Sequence changes in a nanobody designed against a Roadblock/LAMTOR2 domain protein

The target is a bacterial Roadblock/LAMTOR2 domain-containing protein.

Target sequence: MKNGLMEINETMGVWGSLICDNQGALLEDLTPPALNKATLENVSRHVLDIIGTIGEDLAGLHEVVLHYKQRKVFAVDIQQAILIVICTPSVDIPLLRMSVNVVLARWQSDPKIQKQFEKAFVERV

Starting nanobody, numbered sequentially along the chain: QVQLVESVGGLVQPGDSLRLSCAASGPNFNNLNFAWFRQVPGKEREFVSHILWNGETDYADSVEGRFTISRDSAKRTVYLQMNTLAPEDTAAYYCAAAPRNRVAVYLEGVIDSWGQGTLVTVSS

Computed backbone of the complex, before any changes:
Amino acid sequence: MKNGLMEINETMGVWGSLICDNQGALLEDLTPPALNKATLENVSRHVLDIIGTIGEDLAGLHEVVLHYKQRKVFAVDIQQAILIVICTPSVDIPLLRMSVNVVLARWQSDPKIQKQFEKAFVERV
Amino acid sequence: QVQLVESVGGLVQPGDSLRLSCAASGPNFNNLNFAWFRQVPGKEREFVSHILWNGETDYADSVEGRFTISRDSAKRTVYLQMNTLAPEDTAAYYCAAAPRNRVAVYLEGVIDSWGQGTLVTVSS
Repeated sequence: MKNGLMEINETMGVWGSLICDNQGALLEDLTPPALNKATLENVSRHVLDIIGTIGEDLAGLHEVVLHYKQRKVFAVDIQQAILIVICTPSVDIPLLRMSVNVVLARWQSDPKIQKQFEKAFVERV
Repeated sequence: QVQLVESVGGLVQPGDSLRLSCAASGPNFNNLNFAWFRQVPGKEREFVSHILWNGETDYADSVEGRFTISRDSAKRTVYLQMNTLAPEDTAAYYCAAAPRNRVAVYLEGVIDSWGQGTLVTVSS
């Protein structure tokens, strides 16, 4: 998972990225030193709350973009987990989505990574 | 492409201070993100500090509170003020730059331009 996050973070406008489970617990992250673990878990819980609220009203929603004063947050529901990408306000969302989709497709076809997601999901349900 | 030249480092005693400078030549100094990395011989190069185009700064935990990154647009120069130096700070120090839109400069893969490196030795 770390190599996929590194590839995403090399995309223009990306500060960092993380993966959390469906309870908001951090599974993996690659972020600058100023973003401590407690902050990342708070971001994860906020994103989960938003996705949960919107998802009940908009069936089939798989991604969300959150706009903040100094950041954009791109979040993707990958069923067993949530991928969260923290970006500059000027990030090119279509370009970021392409980079994310390449990584997600690679993860989908990697049995080791799929086992990691399944293990985390079973332990949290 | 920007070219980066670090100042001469030095040999210092524990507790001393040293300021490194990095002269940047080329276009668009104000639209670059800058970082300092260091490498102890035989180890991987590690992130030390960055200053982004918008003035945001960050530091590795090992140097937080002791080191300060800054820049001077008129002189087209980036500085690393290193205070309270210790033997573990002995390394080759590298200035690094990336375009404004590549902000994760704590990662080597993001860096477009590197200086030649300058040695800082803190005696034990």

All structures, and the effect of every change on binding, are computed predictions rather than measurements.

1. The L52H/Y59L/Y106R design is a much poorer predicted binder than the starting nanobody. In the parent sequence, CDR3 Tyr106 hydrogen-bonds to the target's Asn9 and Trp15 backbone and lies against Trp15, Thr31 and Pro32. In CDR2, Leu52 also meets target Trp15, while Tyr59 grazes Pro33. The variant cannot be placed reliably; losing the tyrosine at 106 is a plausible cause, though all three changes could contribute.

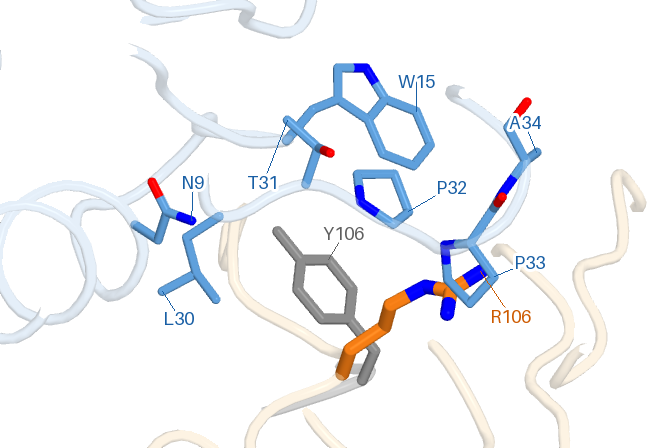
Y106R overlaid on the parent's pose, with the old side chain gray, the new one orange, and target residues including Asn9, Trp15 and Pro32 blue. Here and below, any dashes link polar atoms that lie close in one sampled model; only those that persist from model to model count as bonds in the text.

2. V103I/Y106M is expected to reduce affinity greatly. Val103 in CDR3 rests against target Trp15 and Thr88, where isoleucine would need slightly more room. Methionine keeps binder position 106 hydrophobic but has neither ring nor hydroxyl, so hydrophobicity alone may not suffice there.

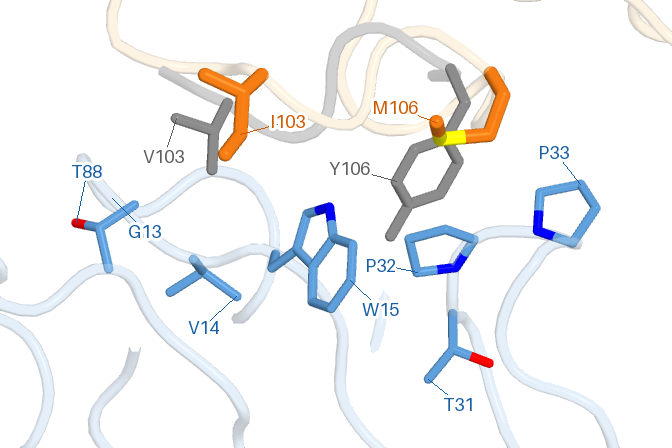
V103I/Y106M beside target Trp15, Thr31, Pro32 and Thr88.

3. With N101E/R102L, the modelled interaction gets much weaker. In the parent's CDR3, Asn101 lies on target Met12 and forms a main-chain hydrogen bond with Gly13, while Arg102 bonds to the backbone of target Glu10. The changes remove the arginine's donor groups and add negative charge near an acidic residue, either of which may be unfavorable.

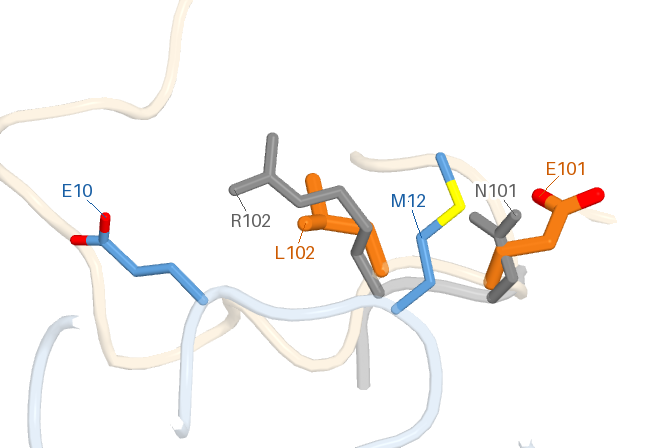
N101E/R102L on the parent's pose, with target Glu10 and Met12.

4. N101K/V103P/A104S is predicted to be very harmful. These CDR3 positions follow the target loop from Met12 to Trp15, with the binder's Ala104 just reaching target Asn9, Val14 and Trp15. Charge, backbone flexibility and polarity change together, and no dependable complex emerges to show which matters.

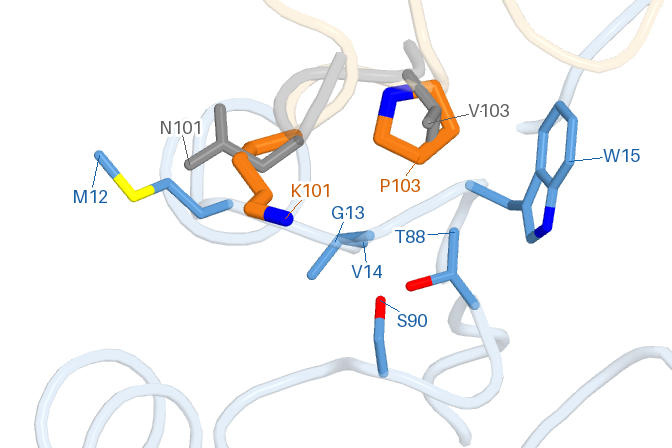
N101K/V103P on the parent's pose, along target Met12 to Trp15 and Thr88.

5. The CDR2 design L52A/D58S/Y59F is expected to be a weaker binder. The parent's Asp58 sits against target Pro33 and Ala34 and hydrogen-bonds to the Ala34 backbone. Serine may be too short to keep that bond, and alanine at 52 would offer target Trp15 less surface, although the variant's placement is uncertain.

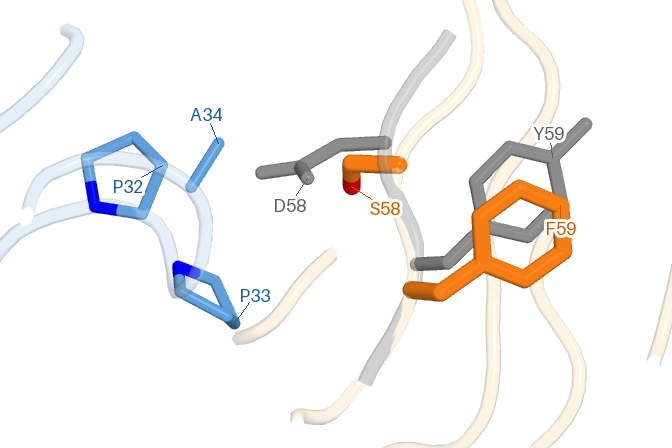
D58S/Y59F beside target Pro32, Pro33 and Ala34.

6. A104S/V110Y gives a far poorer predicted binder. Val110 in CDR3 leans on Glu10 of the target helix, where a tyrosine ring may not fit. Serine at binder position 104 could also be costly if its hydroxyl is buried without a partner.

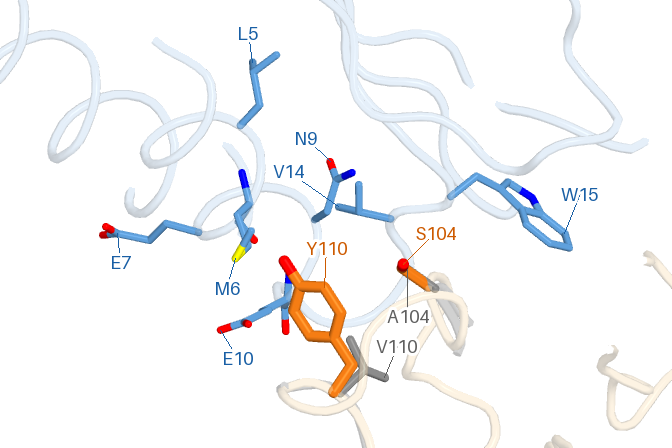
A104S/V110Y on the parent's pose, near target Asn9, Glu10 and Trp15.

7. G55E/Y59W/R102F is expected to enhance affinity, and becomes the parent sequence. Phe102 gives up the arginine's hydrogen bond to target Glu10 and instead lies against Thr11 and Met12; aromatic rings generally pair well with methionine. In CDR2, position 55 still makes no lasting contact, and Trp59 only brushes target Pro33, as tyrosine did. The new packing offers an explanation, but its contribution is not isolated.

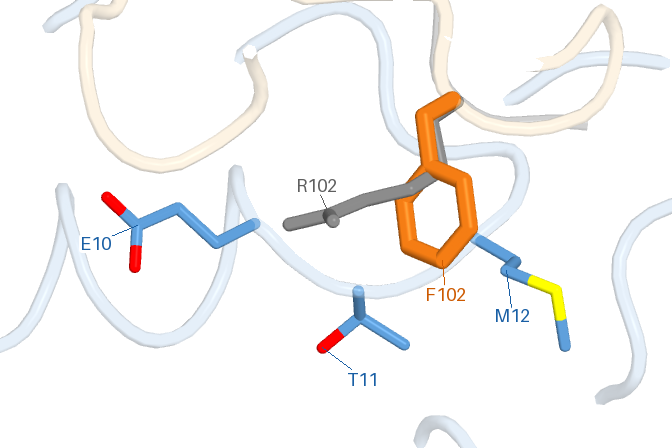
R102F beside target Glu10, Thr11 and Met12.

8. E56L/A104L makes the modelled interaction much weaker. Binder Ala104 now sits against target Asn9, probably leaving little room for leucine. Glu56 in CDR2, originally salt-bridged to target Arg71, has only marginal contact with Arg71 and Trp15 in this parent, though losing its charge may still matter.

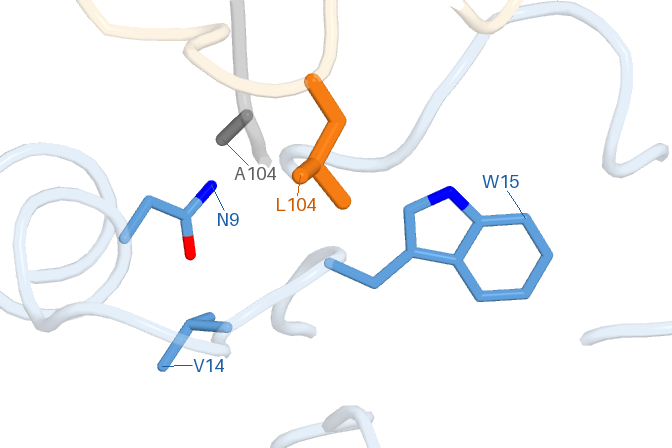
A104L among target Asn9, Val14 and Trp15.

9. E56F/N101W/Y106F is expected to be a far weaker binder. Phenylalanine retains the ring of binder Tyr106 but lacks the hydroxyl for bonding to target Asn9 and the Trp15 backbone. This suggests a role for those bonds, although the bulky groups introduced at 56 and 101 could also be responsible.

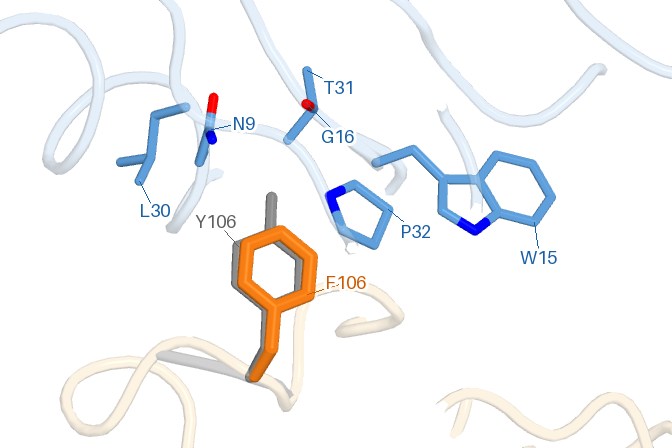
Y106F on the parent's pose, with target Asn9, Trp15 and Leu30 to Pro32.

10. Y106K/V110H is predicted to be strongly harmful. A flexible, charged lysine seems a poor substitute for a ring that rests on target Leu30, Thr31 and Pro32. Histidine meanwhile puts a larger, polar group where the binder's Val110 meets target Glu10.

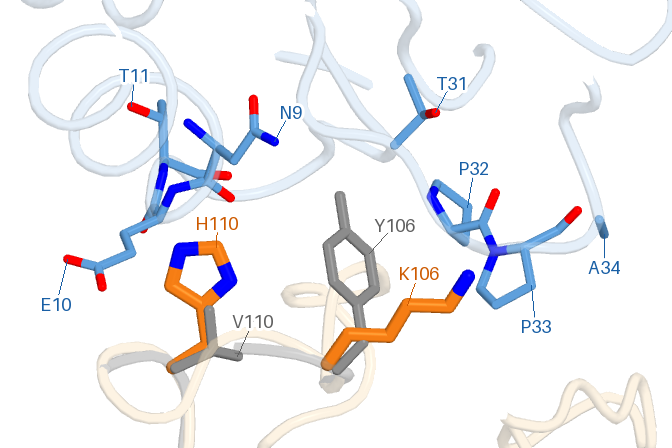
Y106K/V110H on the parent's pose, near target Asn9, Glu10, Thr31 and Pro32.

11. F102L/L107V is expected to reduce affinity sharply. In the parent's CDR3, Phe102 covers target Thr11 and Met12, and Leu107 contacts target Asn9 and Leu30. Both replacements are hydrophobic but smaller, suggesting that reach and shape matter at one or both sites.

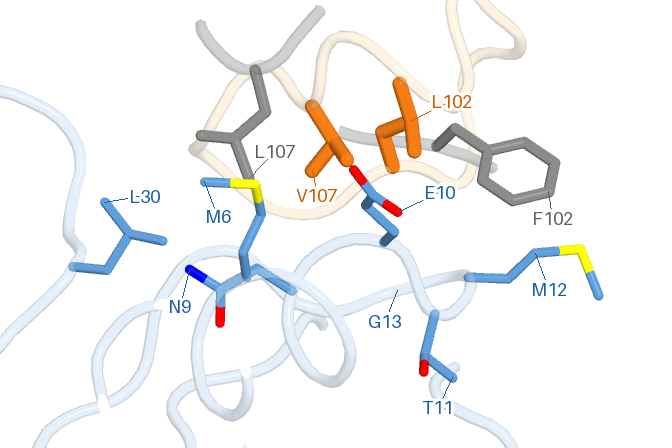
F102L/L107V on the parent's pose, with target Asn9, Thr11, Met12 and Leu30.

12. The E56D/L107H design is a much poorer predicted binder. Aspartate keeps the charge at binder position 56 but shortens its reach toward target Arg71. Histidine at 107 brings a polar ring beside target Leu30, which may prefer an aliphatic neighbor. Without a reliable complex, both explanations remain tentative.

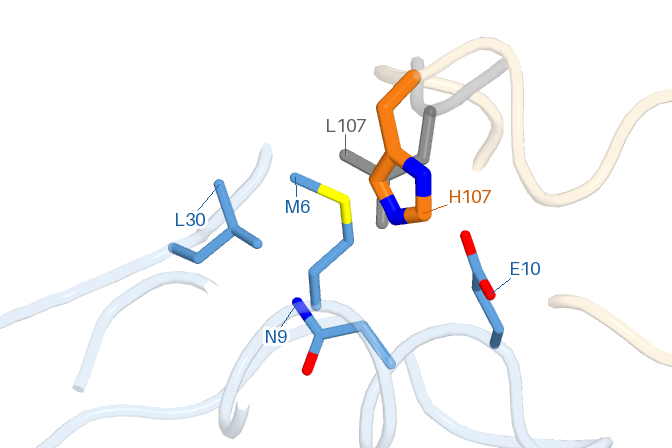
L107H on the parent's pose, among target Met6, Asn9, Glu10 and Leu30.

13. With V105P/G109S, the modelled interaction gets stronger, and both CDR3 changes are carried forward. Gly109 scarcely reached target Glu10, whereas Ser109 rests against it and forms a hydrogen bond. Position 105 has no steady contact before or after, although proline may stiffen the loop. Elsewhere, binder Trp59 gains contact with target Ala34 and Val103 with Val14, while Asp58 shifts from target Pro33 to Pro32. Either change could underlie the gain.

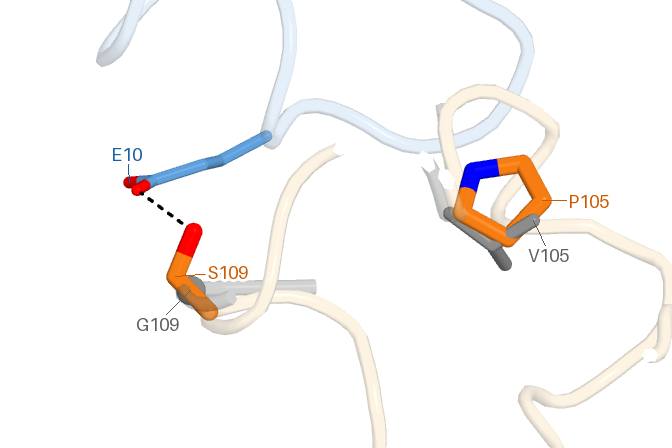
V105P/G109S with target Glu10.

14. L32Y/V103P is predicted to be helpful, and joins the parent sequence. Pro103 meets the same target residues as valine did (Gly13, Val14, Trp15 and Thr88), and CDR1 position 32 makes no steady contact in either form, so these contacts do not explain the result. Binder His50 gains contact with target Pro32 and Asp58 regains Pro33, perhaps reflecting a small adjustment in fit. V103P also appeared in design 4, so its effect there may have depended on the surrounding sequence or been outweighed by the other changes.

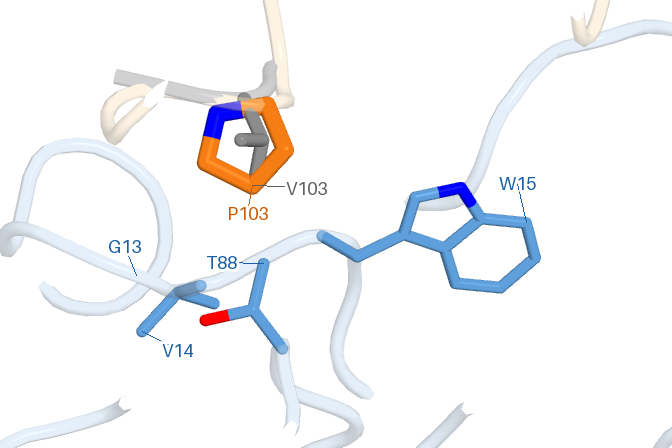
V103P against target Gly13, Val14, Trp15 and Thr88.

15. D58P/S109D is expected to be a much weaker binder. Proline cannot reproduce a side-chain hydrogen bond from binder Asp58 to the target's Ala34 backbone, and may distort CDR2. Aspartate at 109 replaces a hydrogen-bond donor with a negative charge that would probably repel target Glu10.

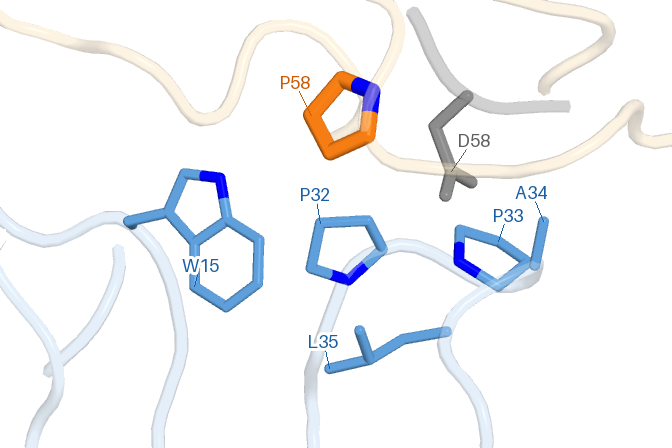
D58P on the parent's pose, beside target Trp15 and Pro32 to Leu35.

16. F102D/S109T is expected to reduce affinity substantially. Aspartate substitutes a small, charged group for the ring lying on target Met12, probably sacrificing nonpolar packing. Threonine preserves a hydroxyl at binder position 109, but its extra methyl could disturb the bond to target Glu10.

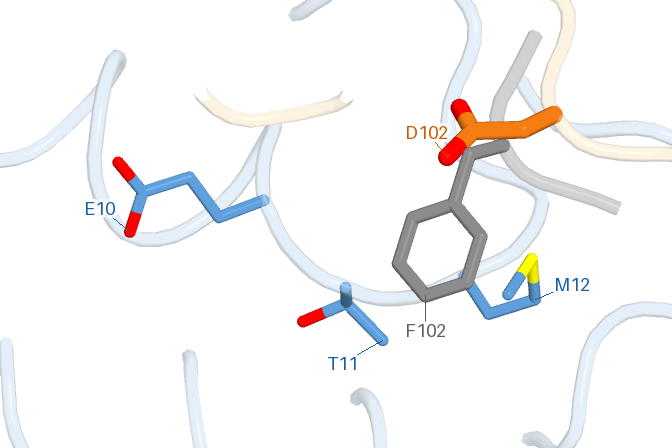
F102D beside target Glu10, Thr11 and Met12.

17. After H50L/L52K/D58S, the modelled interaction gets far weaker. In the parent's CDR2, His50 contacts target Pro32, Leu52 grazes Trp15, and Asp58 spans Pro32 to Ala34 while bonding to the Ala34 backbone. The changes may loosen this hold on the target's proline loop, although no reliable complex shows how.

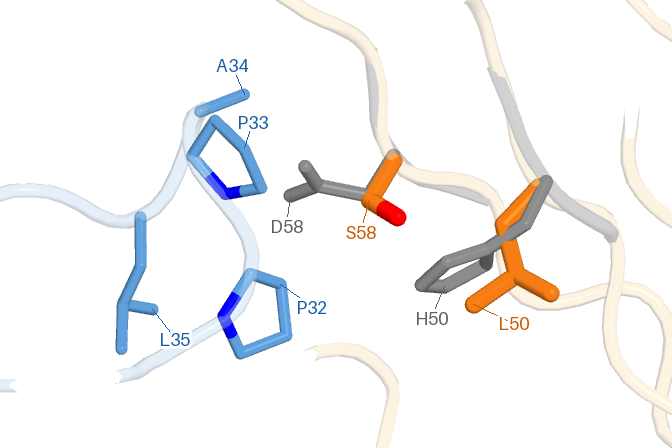
H50L/D58S on the parent's pose, along target Pro32 to Leu35.

The best sequence is design 14, which carries L32Y/G55E/Y59W/R102F/V103P/V105P/G109S and is a far better predicted binder than the starting nanobody, with a confidently modelled interface.

Final sequence: QVQLVESVGGLVQPGDSLRLSCAASGPNFNNYNFAWFRQVPGKEREFVSHILWNEETDWADSVEGRFTISRDSAKRTVYLQMNTLAPEDTAAYYCAAAPRNFPAPYLESVIDSWGQGTLVTVSS

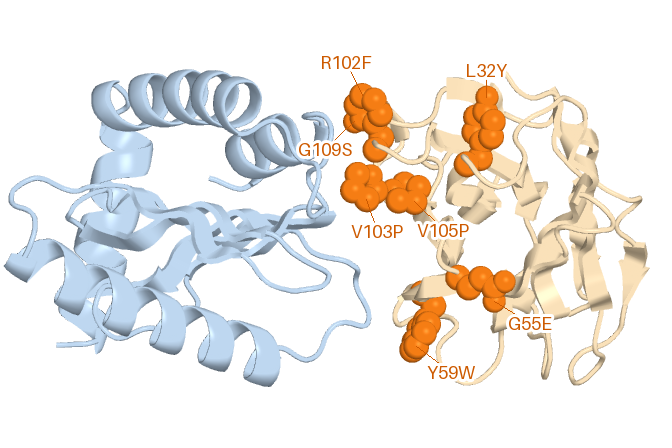
The final complex, with the target pale blue, the binder pale orange and side chains that differ from the start as orange spheres.

The predictions favor a CDR3 that combines close packing with a few well-placed hydrogen bonds. Tyrosine at 106 supplies a hydroxyl for target Asn9 and the Trp15 backbone, and a ring for Leu30 to Pro33. Binder Asn101 pairs its backbone with target Gly13, an aromatic residue at 102 covers Met12, and compact proline or valine at 103 fits against Trp15 and Thr88. Along the target helix, the preferred binder residues are a small alanine at 104, leucine at 107, and serine at 109 with valine at 110 beside Glu10.

The target's Pro32 to Ala34 loop is held by framework Phe47 and by His50, Asp58 and Trp59 of CDR2, the last two hydrogen-bonding to the Ala34 backbone. Binder Glu56 adds a salt bridge to target Arg71 and a hydrogen bond to Trp15.

The predictions disfavor designs that replace binder Tyr106, Asn101 or Asp58, enlarge positions 104 or 110, shorten Leu107 or make it polar, or put acidic residues near target Glu10 and Met12. Because every design combines several changes, these preferences are inferred from patterns across designs, and none is established for a single position.